# Nanobody design against a Flavobacterium RelE/ParE toxin

The starting design was a nanobody modelled against a type II toxin-antitoxin system RelE/ParE family toxin from Flavobacterium, possibly a single domain of it. All structures and binding outcomes here were computed, and none was measured.

Target: MVKEVVWSEIAELQIKLISELYELQSSKLKAKNLIKEIVTSSMVLKKFPELGTKQEVYPARNYYYRYILTGHYKLIYFISNQSIVIATVFDTRQNPEKLNIFLNENF

Starting nanobody: DVQLVESGGGVVQPGGSLRLSCVASGYSIRYYNMGWYRQAPGKEREKVAHILPSGSAGYADSAKGRFTISRDESKNTVYLQMNSLRPEDTAAYYCRAIDLLSFTSYWGQGTLVTVSS

This is the structural model for those sequences.
């Protein structure tokens, strides 16, 4: 059975902000292509939910997070009963501790 | 860097109401998950409420039904409407902005709320 890929509210907002910033720095077309690449790479998870690498989180969490890479972005996700939830989009060029903090806090 | 200034604290009787304001400068609040936290003497700082740029809000159990967080991007301000106040709501209240892309946190200096009979 194919699971639905669902984007968290935070992840949706992040995509919008990444698109806006990239459009200002480059072009509308290039921003569109970046977002298409990010979203398209997540679609493989519909058929292969466990494809991503396990994401370490400290201290231990109830969820098992995984990630896939698209360019310099990690798409952090977890698998629930009927869906794959994209929790956040993380730019790997920044301090990785910021990701750990995010994954331990409730937004 | 965004800078946050809280106001609206004061002394109020139980059952009363207060409205806190957090004015942001430097950057638009559209880039942040905005929230209110509080710290009573001798206790750890705790989340009270947050609000996303979409308007979606979340509340701690102690605040549900009594407090309302809101945002006004045109004034670059976040509010906390506090109704039916109780003595246990006495605390310093802090505004927090969490950058949605970098997850960096920024804090205000706080505003004191005292609820006394």

Numbering runs sequentially along each chain, not by an antibody scheme. All mutations were in the binder.

The binder lay along a target helix, with CDR1 Y31 against target L17 and R30 salt-bridged to target E20. In CDR2, L52 and P53 covered target L13, while S54 and S56 hydrogen-bonded to target E9. In CDR3, L100 and L101 met target Q14 and L17, F103 nestled among target F90, K98 and F102, and R96 paired with target E105.

## The helix face from target E9 to L21

Step 1 combined Y31→V, L100→I, L101→Y and S102→L, and was predicted to impair binding greatly. V31 only grazed target L17. I100 kept its backbone bond to target Q14, but Y101 shifted toward target L21, losing Q14 and the backbone bond to target Q94. L102 gained a backbone bond to target K98, while R30 lost its salt bridge. The aromatic ring may have fitted poorly at 101.

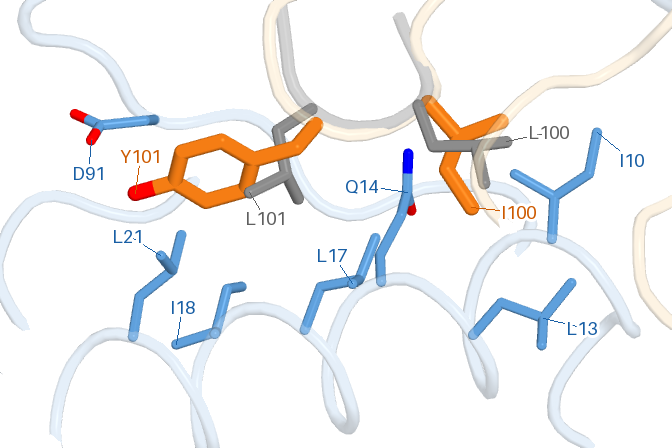
L101→Y and L100→I near target Q14, L17, I18 and L21, with old side chains gray, new ones orange and target residues blue. Dashes in these pictures mark polar contacts in a single prediction; the text counts only contacts that most of the models share.

In step 2, L52→G, L100→V and L101→P were strongly disfavored by the calculation. No reliable binding pose emerged. These leucines had covered the helix from target E9 to I18, so the smaller replacements probably sacrificed hydrophobic burial.

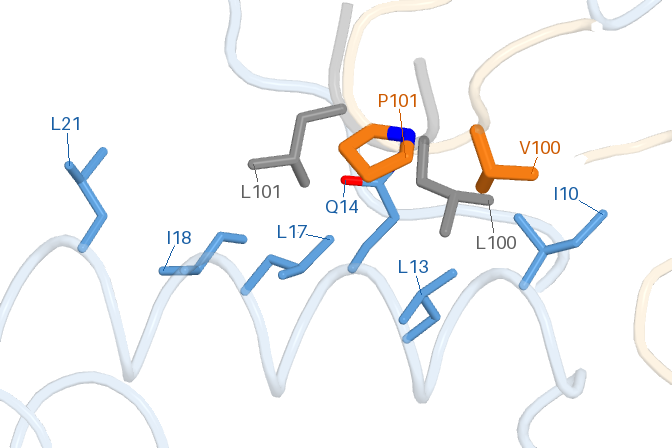
L101→P and L100→V near target L13, Q14, L17 and I18.

Step 3, with R30→S, P53→I and S54→Y, underperformed by a wide margin in silico. The complex could not be placed with confidence. Serine could not replace the salt bridge to target E20, and bulkier CDR2 residues may have crowded target E9 and L13.

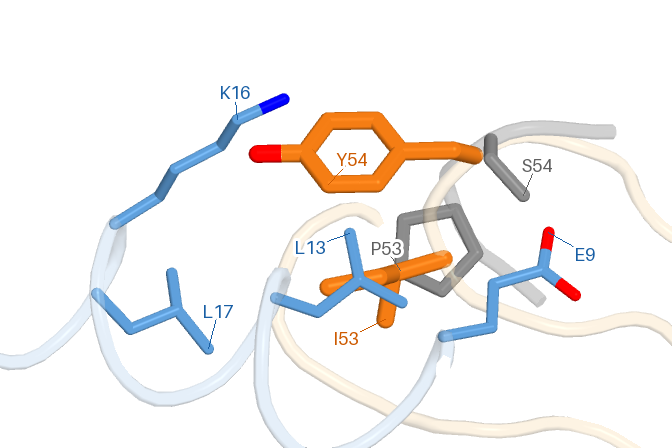
S54→Y and P53→I, laid onto the earlier design's pose, near target E9 and L13.

R30→N, L52→T and S102→A made step 4 inferior by the score. N30 lost target E20. T52 hydrogen-bonded to target E9 but no longer covered target I10 and L13, a loss of nonpolar contact that A102's new backbone bond to target K98 apparently did not offset.

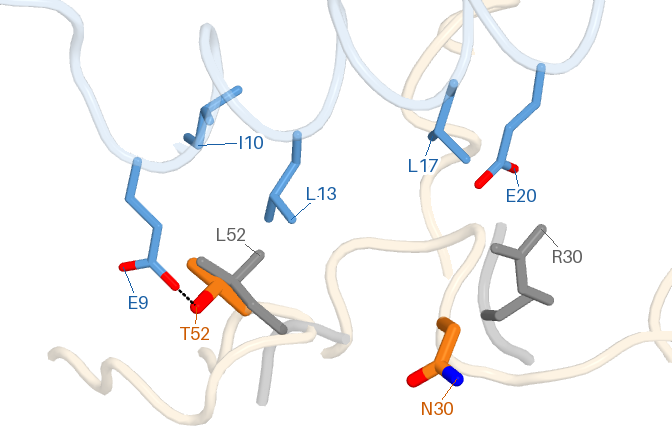
L52→T and R30→N near target E9, I10, L13 and E20.

## CDR3 and the surface around target F90 and K98

Step 5 introduced P53→G, S56→R, L100→Y and F103→Q, and was far inferior by the score. It yielded no dependable pose. Polar glutamine plausibly suited the site between target F90 and F102 poorly, although the other mutations also altered residues that had touched the helix.

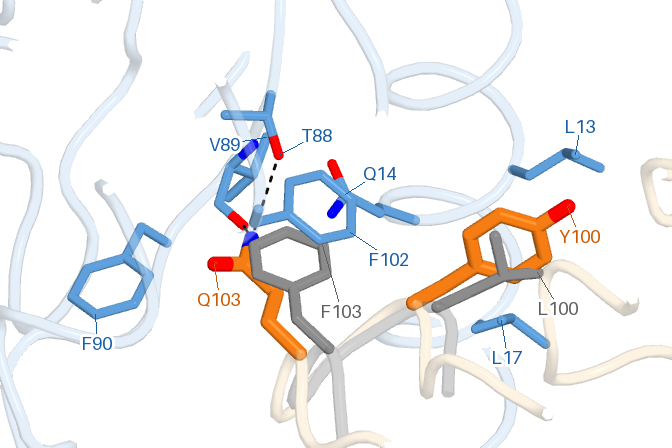
F103→Q and L100→Y near target Q14, L17, F90 and F102.

With R30→N, I98→V and S102→T, step 6 left predicted binding about unchanged and was not kept. N30 lost target E20, V98 lost target F107, and T102, like serine, only brushed target Q94 and K98. The lost contacts therefore seemed dispensable in this combination.

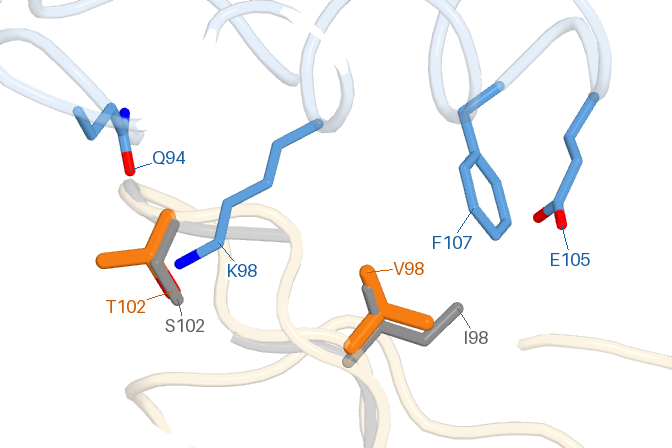
S102→T and I98→V near target Q94, K98 and F107.

The calculation heavily disfavored step 7: L52→I, R96→E, L100→P and L101→P. The pose became uncertain. Glutamate put a negative charge where arginine had paired with target E105, and consecutive prolines may have distorted the loop that bonded to target Q14 and Q94.

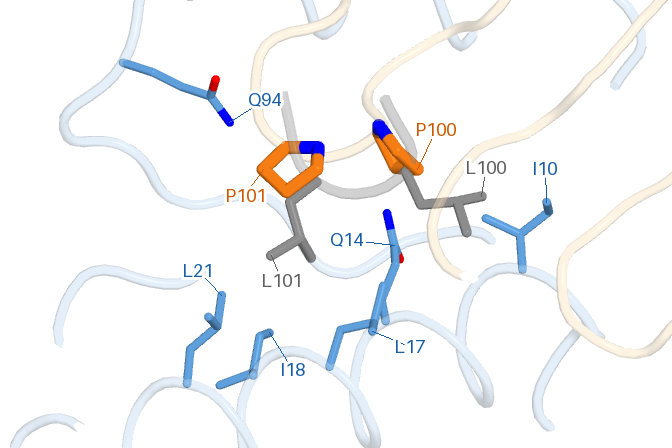
L101→P and L100→P, laid onto the earlier design's pose, near target Q14, L17 and Q94.

## Contacts near target I10, L17 and the C-terminus

Step 8 brought N33→T, L52→I, S54→T and L101→V, and performed about equally in silico, so the starting design remained the best design so far. I52 preserved leucine's contacts, and T54 kept the bond to target E9 while touching L13. V101 retained target L17 and I18, exchanging Q14 and Q94 for L21. New hydrogen bonds from T33 to target N106 and from binder Y37 to target E105 may have compensated.

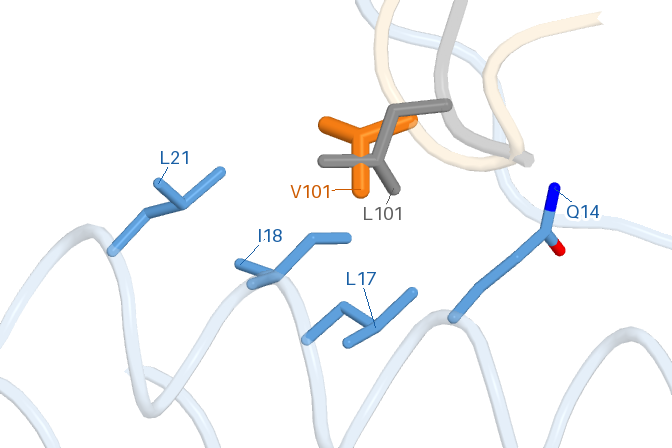
L101→V near target Q14, L17, I18 and L21.

In step 9, N33→L, S102→T and T104→D were predicted to improve binding. Where asparagine had hardly reached target F107, L33 rested against it and target I10. T102 made a backbone bond to target K98, and D104 turned a hydrogen bond with that lysine into a salt bridge. Binder Y37 and I98 gained target E105 and F102, respectively, while L101 lost target Q14. Added burial and charge pairing could both have helped. This became the best design so far.

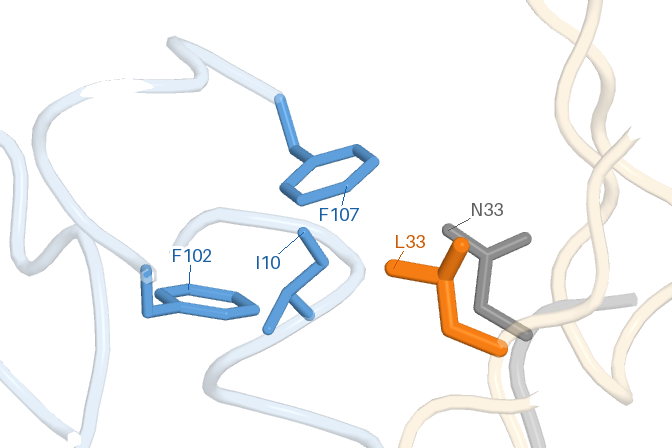
N33→L near target I10, F102 and F107.

Step 10 added Y31→P, S54→N, D99→H and F103→L, and outperformed that design in silico. P31 held on to target L17, and L103 kept phenylalanine's contacts with target F90, K98 and F102. N54 leaned on target L13, whereas S54 had by then lost steady contact. Neither residue at 99 engaged the target consistently. L101 regained target Q14, though contacts with target F107 and Y37's bond faded. The contacts did not single out a cause, and all these mutations were carried forward.

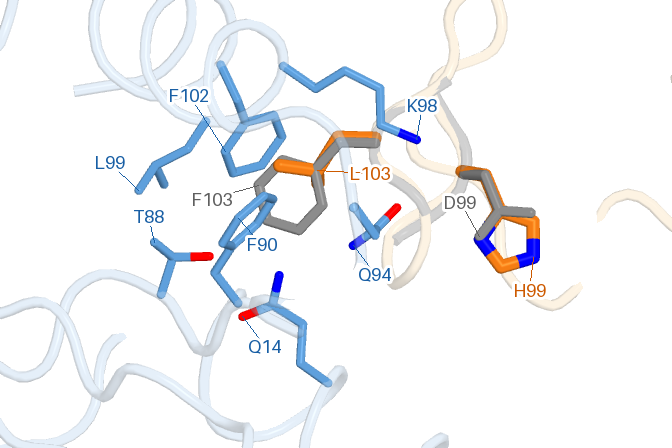
F103→L and D99→H near target F90, K98 and F102.

## The pocket between target F90 and F102

Step 11 tried P31→H, R96→H and L103→F, which were predicted to impair binding severely. H31 still touched target L17 and F103 additionally reached target L99, but H96 lost the salt bridge to target E105 and L100 slipped off target L17. Histidine, shorter and mostly uncharged, was probably a poor substitute for arginine.

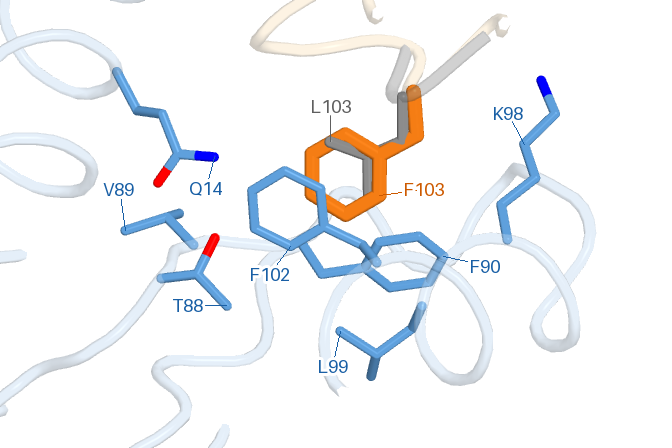
L103→F near target F90, K98, L99 and F102.

R30→N, P31→A, G58→A and L103→F, in step 12, were disfavored by the calculation. N30 gave up target E20, A31 stayed on target L17, and position 58 remained without steady contact. F103 again reached target L99, and binder K47 bonded to target N106, but L52 lost target E9 and L100 lost target L13. The larger ring may have loosened packing along the helix, though its effect was not isolated.

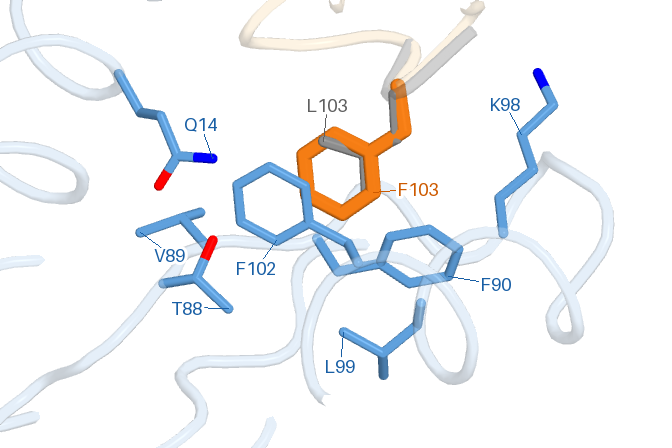
L103→F near target Q14, F90, L99 and F102.

## Target L17 and the neighbouring sites

Step 13 comprised N54→H, I98→V, L100→V and L101→F, and underperformed badly in silico. V98 retained target F102, but H54 left target L13, V100 lost the backbone bond to target Q14, and F101 traded target Q14, I18 and Q94 for L21. R30, P31 and T102 also lost their partners, suggesting that the altered loop had unsettled the wider interface.

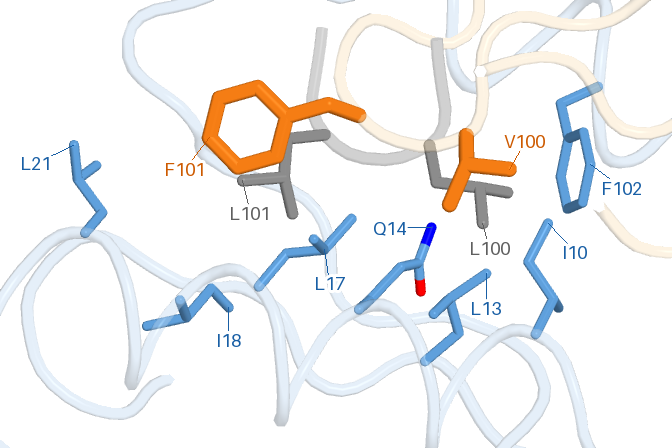
L100→V and L101→F near target L13, Q14, L17, I18 and L21.

With L101→D, T102→L and D104→N, step 14 was markedly inferior by the score. No trustworthy pose was found. Aspartate would be costly to bury against target L17 and I18, and neutral asparagine could not sustain the salt bridge to target K98.

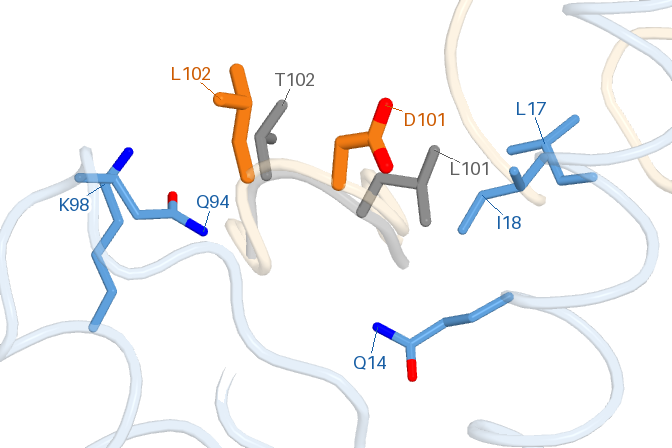
L101→D and T102→L near target L17, I18 and K98.

Step 15, R30→Y, P31→M and T102→R, was predicted to impair binding. Y30 replaced the salt bridge with hydrogen bonds to target K16 and E20, M31 extended from target L17 to L21, and L100 lost target L13. R102 kept the backbone bond to target K98, but its positive charge near that lysine may have been unfavorable.

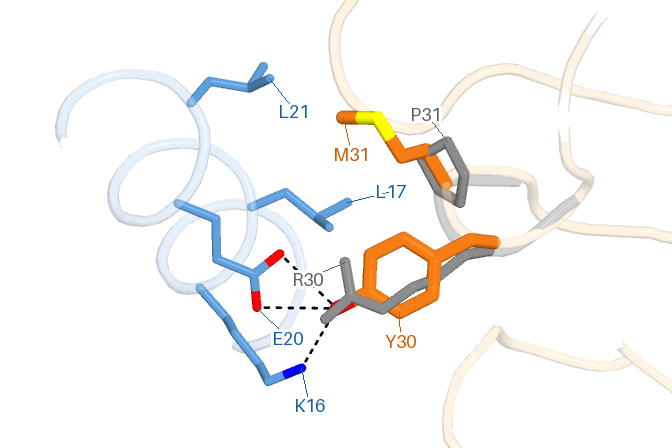
R30→Y and P31→M near target K16, L17, E20 and L21.

In step 16, L33→T, L100→F, L101→T and T102→Y were sharply disfavored by the calculation. The binder had no convincing placement. L33 had by then been only lightly engaged, so a likelier cause was the added bulk and polarity in the CDR3 segment facing target Q14, L17 and K98.

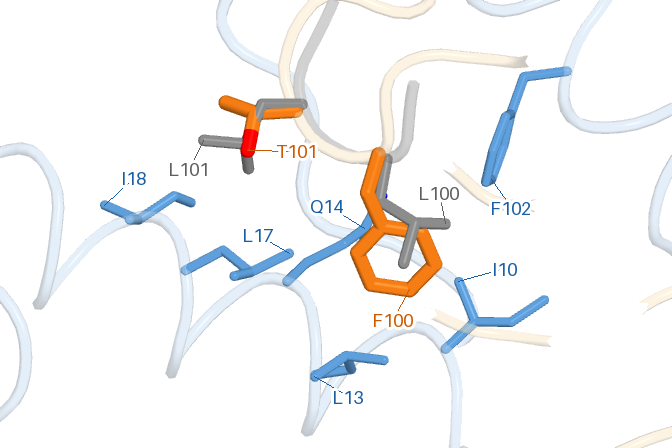
L100→F and L101→T near target L13, Q14, L17 and I18.

Step 17 combined L33→F, L52→H and L103→Y, and greatly underperformed in silico. F33 reached target F107, and Y103 kept the pocket contacts while hydrogen-bonding to target Q14 and T88. However, H52 lost target I10, and binder I98 moved from target F102 to F107. The new polar bonds may not have repaid the disturbed hydrophobic packing.

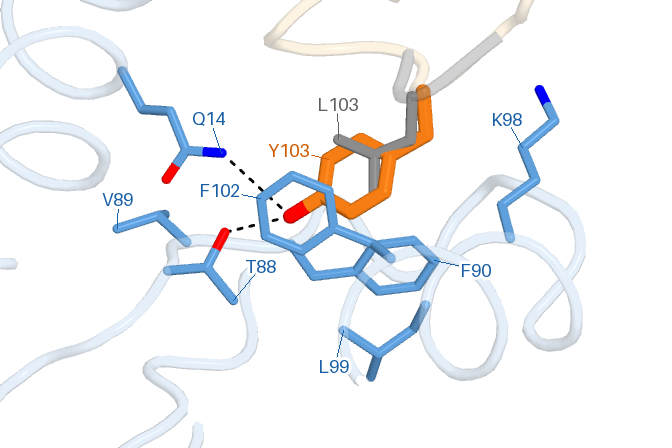
L103→Y near target Q14, T88, F90 and F102.

## What the predictions favor

The best design overall came from step 10 and carried Y31→P, N33→L, S54→N, D99→H, S102→T, F103→L and T104→D. It was far superior to the start by the score, with a confidently modelled interface.

Final nanobody: DVQLVESGGGVVQPGGSLRLSCVASGYSIRPYLMGWYRQAPGKEREKVAHILPNGSAGYADSAKGRFTISRDESKNTVYLQMNSLRPEDTAAYYCRAIHLLTLDSYWGQGTLVTVSS

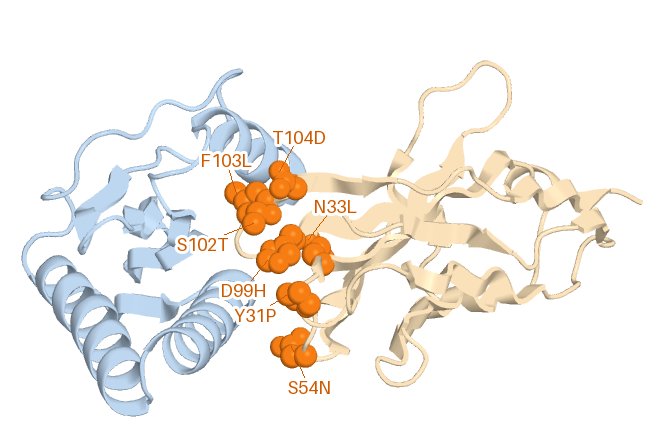
The final complex, with the target pale blue, the binder pale orange and side chains that differ from the start as orange spheres.

Because mutations always came in groups, preferences at single positions remain inferences. The predictions favored an aliphatic core: binder L52 over target I10 and L13, L100 and L101 along target L13 to I18, and L103 between target F90 and F102. Every variant that replaced L100 fared far worse, whereas isoleucine at 52 and valine at 101 were tolerated together in one combination. Prolines at 31 and 53 supplied compact contacts with target L17 and L13.

Around that core, the calculation favored complementary charges, with R96 facing target E105 and D104 facing target K98. R30 paired with target E20 but appeared less essential. S56 offered a hydroxyl to target E9, and T102 bonded to target K98 through its backbone.

The predictions argued against aromatics or proline at 100 and 101, polar residues in the hydrophobic core, large side chains at 102, and removing the positive charge at 96. Extra contacts from bulkier residues did not reliably improve predicted binding.